Interviewer: How does a small helical binder hold on to a surface that mixes charged side chains, oily patches and exposed backbone?

Designer: That is the problem posed by this site on a phage tail assembly chaperone from Psychrobacter. A minibinder has to cover the nonpolar groups while finding partners for any polar ones it takes out of water. All the structures here are computed, and the effects on binding are estimated from them without experimental testing.

Interviewer: The target sequence, possibly one domain of the protein, is: MSLRDQIAAFGAKFNVKKLEGVGVDDLYIREISAGDRETFEDMITDNSIGNKVRAFIFVKSVCDKDGKLLFNDEDIEQVAEFKYSLLEKVFNESNKLNGITLGAVDDQDVLKNS

The starting binder, 82 residues long, is: MSERAREAFRLLQPVVRDSPDRRRAFNAFILFVIKYDESRDPARVEELLDRLIEAARRGDADEAFRVAKQLARELAEELARQ

Computed backbone of the complex, before any changes:
Amino acid sequence: MSLRDQIAAFGAKFNVKKLEGVGVDDLYIREISAGDRETFEDMITDNSIGNKVRAFIFVKSVCDKDGKLLFNDEDIEQVAEFKYSLLEKVFNESNKLNGITLGAVDDQDVLKNS
Amino acid sequence: MSERAREAFRLLQPVVRDSPDRRRAFNAFILFVIKYDESRDPARVEELLDRLIEAARRGDADEAFRVAKQLARELAEELARQ
């Protein structure tokens, strides 16, 4: 295996997490790709499709136990019509997995003057 | 109101690469921008956004990220209360 192949294999390995208590057994999520992170940030900046960000994260995160995505971009419009509680749960858990949380700041960094 | 939060986001985005601490603050700020309209204290949010934008525009990235952390922390505490 070439060094190029080794790097590609490592870069394609995503952390996978099983979600509990979501009403579906064996629902997993995985890290989003770097390209999908950039698209996510563009959606925030552009303000062009504000309500579809949760569906975007859903299709880029929801996977089987092996990390294989179960939905694709063509599903985004359908997923946007799923139960809000499901989309919100997946969205919050995906952001935690990717380090995107409101509580991601170190307590030692918090200033008292506010 | 969301226009100010997006402006802050655009000002922080180019300088986030400078440290892992800035990346963590920026990640928290991403969620602040998405959840911004859930705040029940818009005057406080506006005050902090003004301070963030002013600091970023004068090149004081450390202060800008400090305020971004504060915005995210205050919203998280507010949402935890309901």
């Amino acid at each position: 295996m070439s060094l190029r192949d080794q790097i590609a294999a490592f870069g394609a390995k995503f952390n996978v997490k099983k979600l509990e208590g979501v009403g579906v057994d064996d629902l997993y999520i995985r890290e989003i790709s770097a390209g999908d992170r950039e698209t996510f940030e563009d959606m925030i900046t552009d303000n062009s499709i504000g309500n579809k960000v949760r569906a975007f994260i859903f299709v880029k995160s929801v996977c089987d136990k092996d990390g294989k995505l179960l939905f694709n971009d063509e599903d985004i419009e359908q997923v946007a019509e799923f139960k809000y509680s499901l989309l919100e749960k997946v969205f919050n858990e995906s952001n935690k997995l990717n380090g995107i949380t409101l509580g991601a700041v170190d307590d030692q960094d918090v200033l008292k003057n506010s | 109101m969301s226009e100010r939060a997006r402006e802050a986001f655009r000002l922080l985005q180019p300088v986030v690469r400078d440290s892992p601490d800035r990346r963590r603050a920026f990640n928290a700020f991403i969620l602040f921008v998405i959840k911004y309209d859930e705040s029940r204290d818009p005057a406080r949010v506006e005050e902090l956004l003004d301070r963030l934008i002013e600091a970023a525009r004068r090149g004081d990235a450390d202060e800008a990220f400090r305020v971004a952390k504060q915005l995210a922390r205050e919203l998280a505490e507010e949402l935890a209360r309901q």

Each mutant is made from the best design so far, the template, and compared with it. What does I34L do?

Designer: Predicted affinity is about the same, so the template stays. On binder helix 2, I34 rests against target F40, I44 and F91. Leucine keeps only F91, and neighboring binder residues V33 and K35 lose contacts too. These losses don't explain the even result.

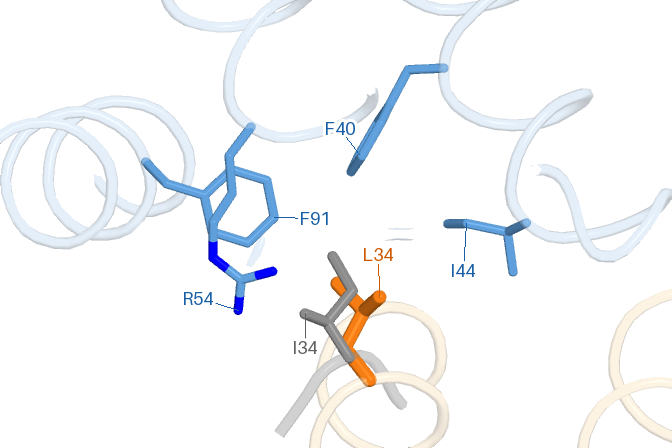
I34L, with the old side chain in gray, the new one in orange, and target F40, I44, R54 and F91 in blue. Throughout, dashed lines are the polar contacts of just the one model drawn; some don't hold up in repeat predictions, and the text doesn't count them.

Interviewer: What about R10E, on helix 1?

Designer: Predicted affinity is far lower. R10 lies against target T45 and hydrogen-bonds to its backbone, whereas the mutant cannot be placed reliably. Repulsion is a plausible cause, since that target helix carries the acidic E38, E41 and D42.

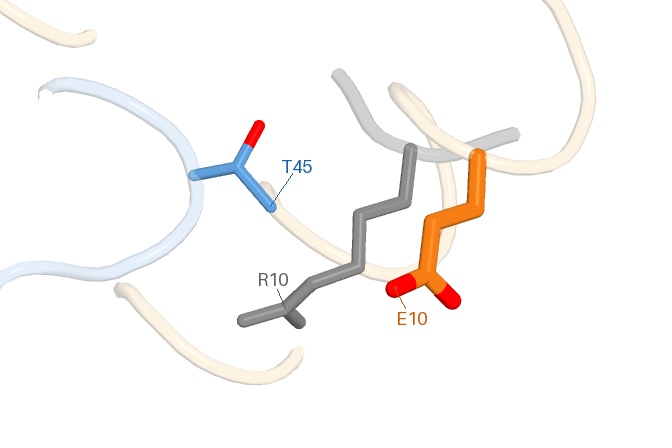
R10E, laid onto the template's pose, with target T45.

Interviewer: And E74D, on helix 4?

Designer: It leaves predicted affinity essentially unchanged. The side chain gets shorter but keeps its charge, and neither version makes lasting contact with the target.

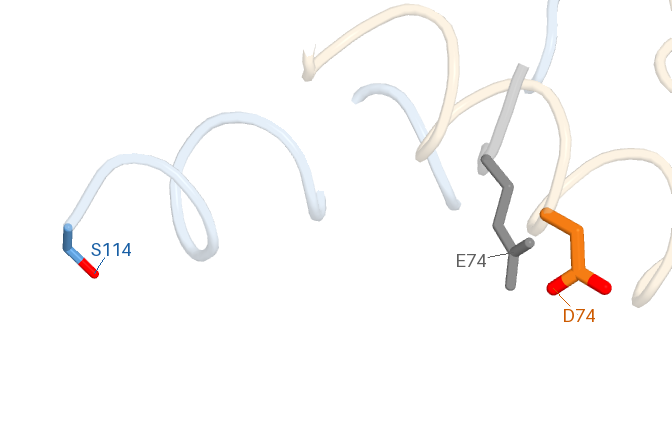
E74D with target S114.

Interviewer: How does A72V fare on the same helix?

Designer: Predicted affinity holds level. Alanine only grazes target L102, while the larger valine meets both L102 and V105. Binder I34 loses target I44, however, which may offset the gain. The change is not kept.

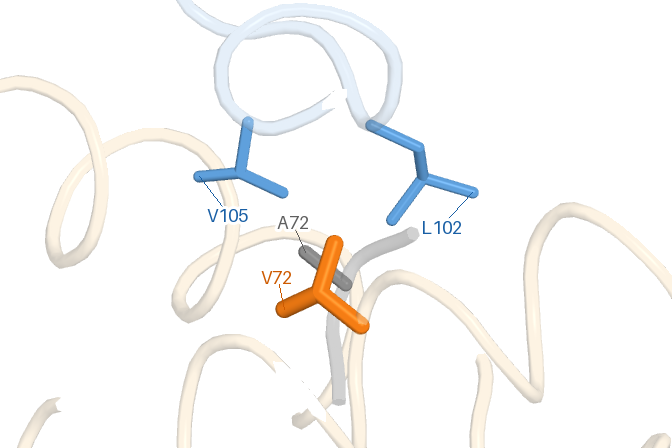
A72V with target L102 and V105.

Interviewer: What happens with K35E, on helix 2?

Designer: Predicted affinity is higher, and this mutant becomes the template. K35 forms a salt bridge with target E88 but sits close to the positive target R54. Glutamate pairs with R54 instead, probably relieving repulsion. Elsewhere, binder R24 engages target G103, A104 and D107, which may also help, although binder K69 and A76 lose target V105 and L102, respectively.

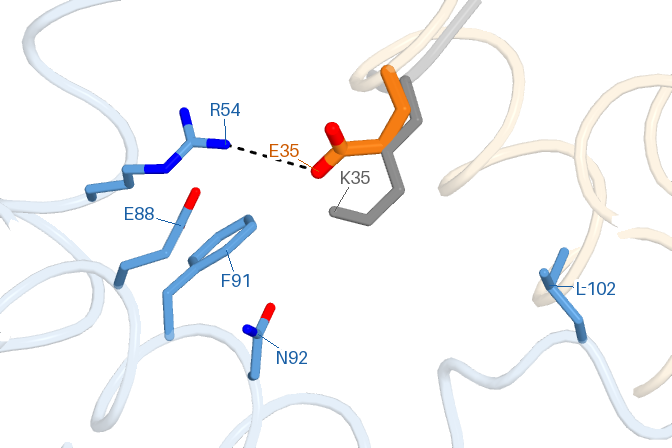
K35E with target R54, E88, F91, N92 and L102.

Interviewer: What does R51Y do on helix 3?

Designer: The mutant has much lower predicted affinity. R51 has no stable contact with the target, and the tyrosine version gives no trustworthy bound arrangement, so the contacts offer no explanation.

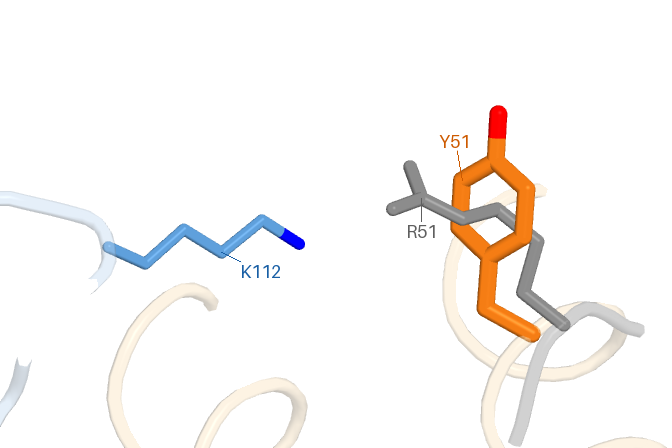
R51Y, laid onto the template's pose, with target K112.

Interviewer: And R24Q, on helix 2?

Designer: Predicted affinity is lower. R24 hydrogen-bonds to the backbone of target G103, leans on A104 and forms a salt bridge with D107. The shorter, neutral glutamine merely brushes A104. Binder L75 and A76 pick up target L102, but that apparently cannot replace arginine's reach and charge.

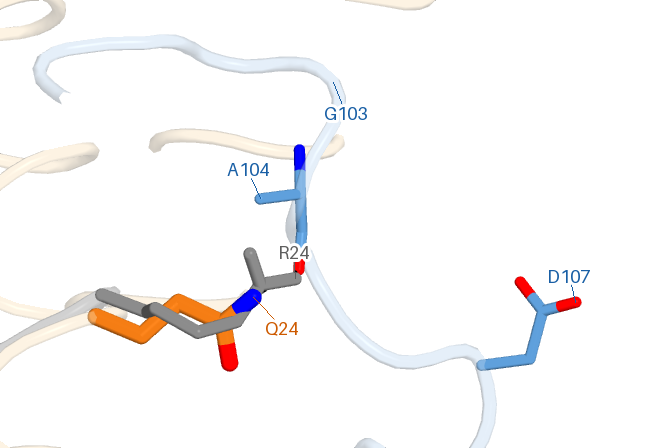
R24Q with target G103, A104 and D107.

Interviewer: What about L31M, further along that helix?

Designer: It lowers predicted affinity. L31 sits against the target loop at I100, T101 and L102. Methionine keeps these and adds target N95, but binder R24 loses its hold on target G103, A104 and D107. The longer side chain may alter how this stretch of the target lies against the binder.

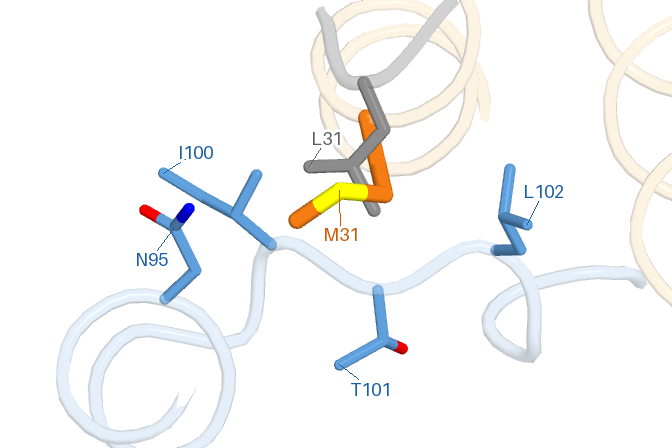
L31M with target N95, I100, T101 and L102.

Interviewer: How does F9Y fare on helix 1?

Designer: Predicted affinity comes out far lower. F9 nestles against target E41, I44 and T45, and with tyrosine there is no dependable model of the complex. The added hydroxyl may lack room, or be buried without a hydrogen-bond partner.

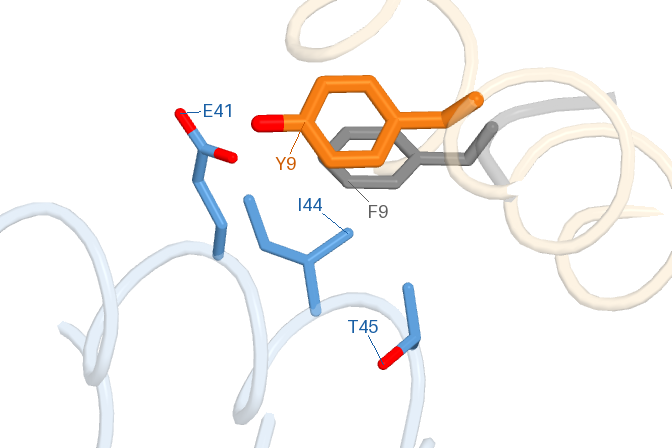
F9Y with target E41, I44 and T45.

Interviewer: And R73L, on helix 4?

Designer: This change gives much lower predicted affinity. R73 touches target V105 and hydrogen-bonds to its backbone, which a leucine side chain cannot do. Leucine meets target L111 instead, the binder shifts, and its R24 loses the bonds to target G103 and D107. A new salt bridge from binder R23 to target E41 seems not to compensate.

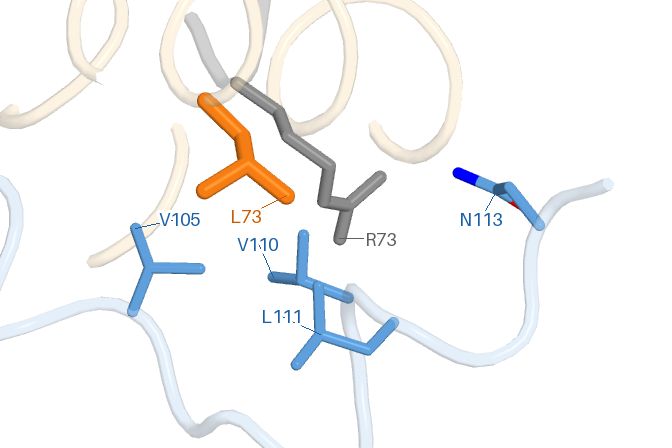
R73L with target V105, V110, L111 and N113.

Interviewer: What comes of A25N, on helix 2?

Designer: Predicted affinity is lower by a wide margin. A25 just skims target A104, and the mutant's position on the target is uncertain. Asparagine might crowd that spot or destabilize the helix, but so faint a contact cannot settle the cause.

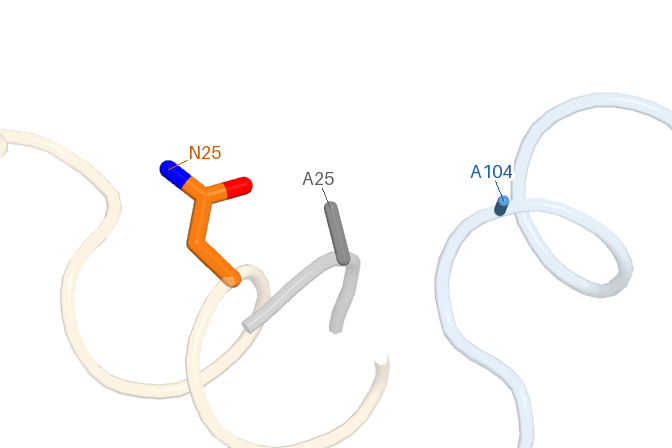
A25N with target A104.

Interviewer: What about Q13R, on helix 1?

Designer: The mutant has higher predicted affinity. Q13 hydrogen-bonds to target E41. Arginine lies along E41, forms salt bridges with target E38, E41 and D42, and hydrogen-bonds to the E38 backbone. A long, positive side chain appears well matched to this acidic cluster, and Q13R joins K35E in the template.

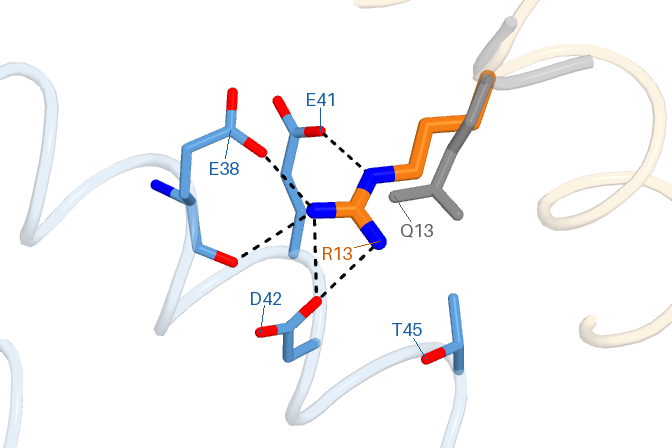
Q13R with target E38, E41, D42 and T45.

Interviewer: And N27S, on helix 2?

Designer: Predicted affinity is lower with serine. The N27 amide hydrogen-bonds to target R37 and the backbone of G99 while resting on G99 and I100. Serine retains only the I100 contact, and is probably too short to link the target's helix and loop.

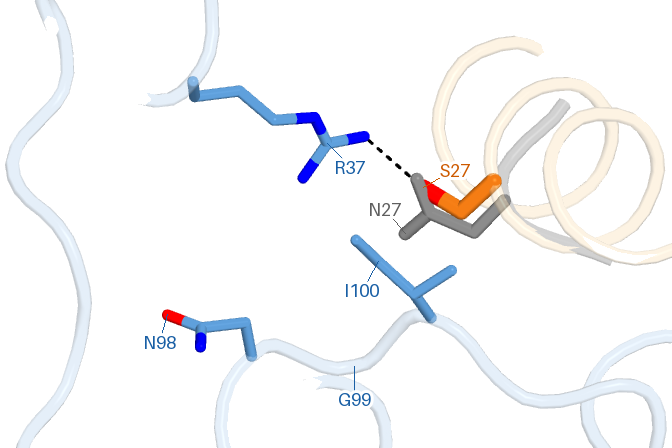
N27S with target R37, N98, G99 and I100.

Interviewer: What does R10M do?

Designer: There is no clear difference in predicted affinity, so R10 stays. Methionine still touches target T45 but loses the backbone hydrogen bond, which binder R6 now supplies. Binder E35 also loses its salt bridge to target R54. A positive charge at position 10 thus seems dispensable.

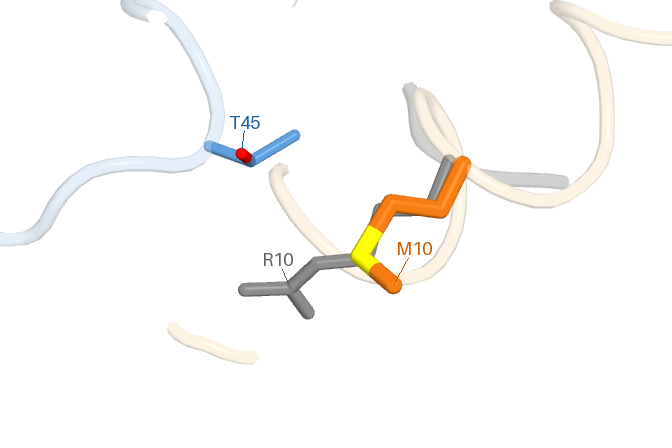
R10M with target T45.

Interviewer: How about R51I?

Designer: Predicted affinity hardly moves, and the template is retained. R51 now grazes target L111, while isoleucine makes no persistent contact. This suggests that the R51Y result reflects something about tyrosine or that earlier template, rather than a general need for arginine.

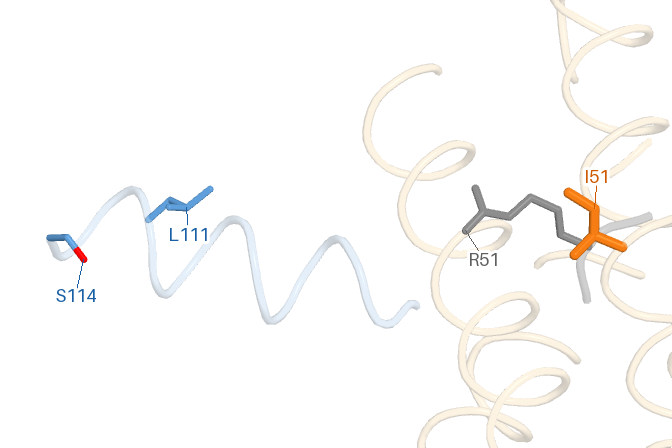
R51I with target L111 and S114.

Interviewer: What does I34L do on the current template?

Designer: Here predicted affinity is higher, and the change is carried forward. Leucine keeps target I44 and F91 and exchanges F40 for I49, although binder F9 loses target T45 and binder E35 loses its bridge to target R54. Leucine branches further from the backbone than isoleucine and may fit this oily patch better. In the starting binder it reaches only F91, so the benefit seems to depend on the surrounding sequence.

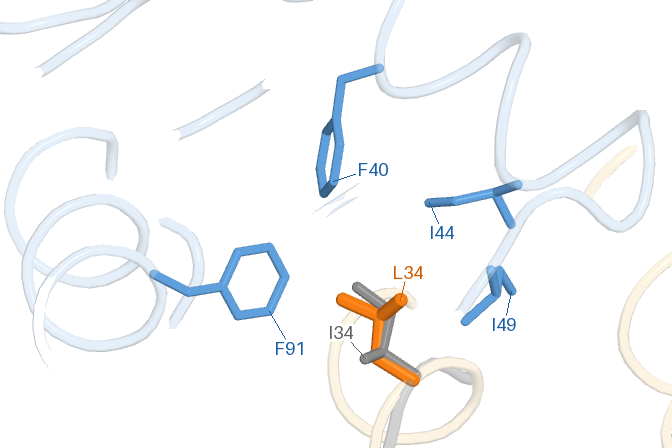
I34L with target F40, I44, I49 and F91.

Interviewer: And V33A, next to it?

Designer: That lowers predicted affinity. V33 lightly touches target I44 and I49, and alanine loses even this. Binder R6 also loses its hydrogen bond to target N47, and binder R24 its bonds to target G103 and D107, despite some new packing elsewhere. Valine may help seat the binder more than its own contacts suggest.

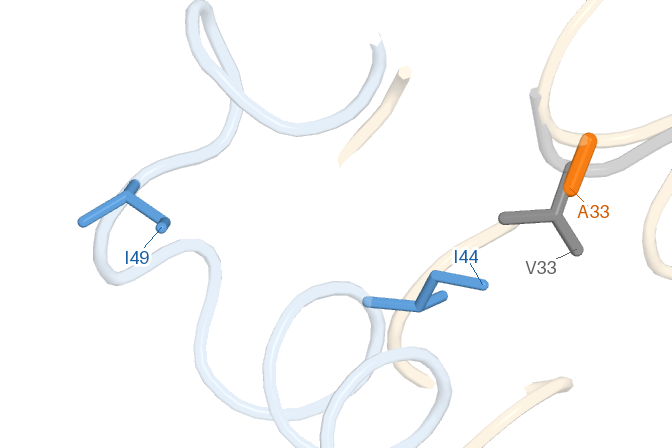
V33A with target I44 and I49.

Interviewer: How does R10E fare on this template?

Designer: Predicted affinity is lower. Glutamate stays against target T45 without the backbone hydrogen bond, and binder R24, A28 and K69 lose contacts with target G103, L102 and A104, respectively. Binder R6 takes over the T45 bond, just as it does with the tolerated methionine, so the negative charge is the likelier problem.

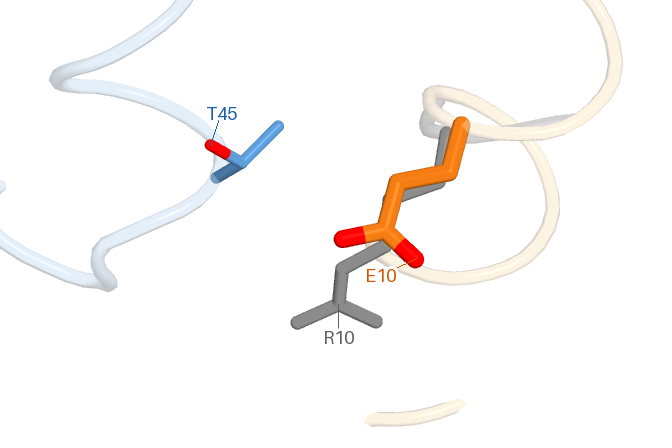
R10E with target T45.

Interviewer: And R73L on this template?

Designer: It gives lower predicted affinity. Here R73 rests on target V105 without a hydrogen bond, and leucine gives that up for a glancing contact with target D107. As in the earlier R73L mutant, binder R24 loses its bonds to target G103 and D107, so R73 may help keep that segment in position.

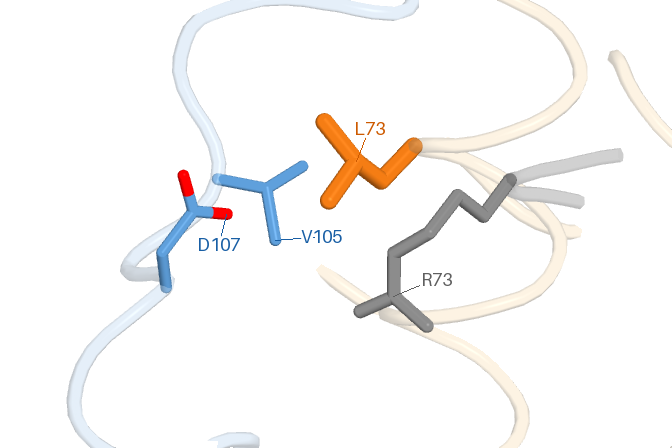
R73L with target V105 and D107.

Interviewer: Which design comes out best overall?

Designer: The one carrying Q13R, I34L and K35E. Its predicted affinity is far higher than the starting binder's, and its interface is modeled with confidence. Its sequence is: MSERAREAFRLLRPVVRDSPDRRRAFNAFILFVLEYDESRDPARVEELLDRLIEAARRGDADEAFRVAKQLARELAEELARQ

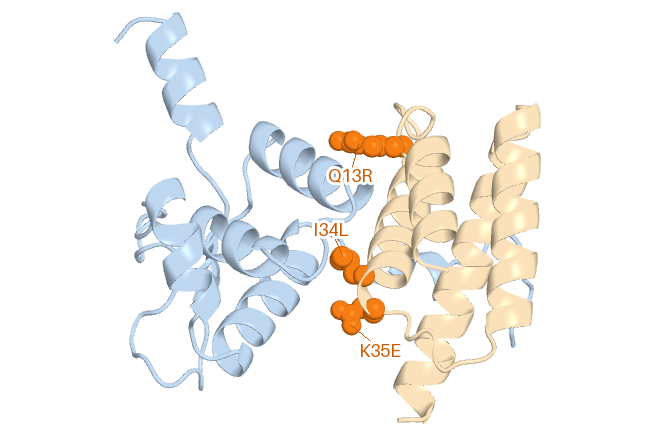
The whole final complex, with the target in pale blue, the binder in pale orange, and the side chains changed by Q13R, I34L and K35E as orange spheres.

Interviewer: So what does this target want from a binder?

Designer: The predictions favor a nonpolar center with well-matched polar groups around it. At the center, binder F9 covers target E41 and I44, binder I30 meets target F40 and I100, and binder L31 lies on the target loop from I100 to L102. Leucine at binder position 34 suits target I44, I49 and F91 once R13 and E35 are present, and valine is preferred to alanine beside it.

Around that center, they favor arginine at binder position 13 for target E38, E41 and D42, asparagine at 27 for target R37 and G99, and arginines at 24 and 73 for the target segment from G103 to D107. Glutamate is preferred to lysine at binder position 35. Its salt bridge is absent from the final model, so removing a positive charge near target R54 may be what counts.

In the binder, the predictions argue against negative charge at 10, shorter side chains at 24 and 27, and leucine at 73. They also disfavor tyrosine at 9 or 51, asparagine at 25 and methionine at 31, so neither a similar-looking side chain nor a position with little target contact can be assumed safe.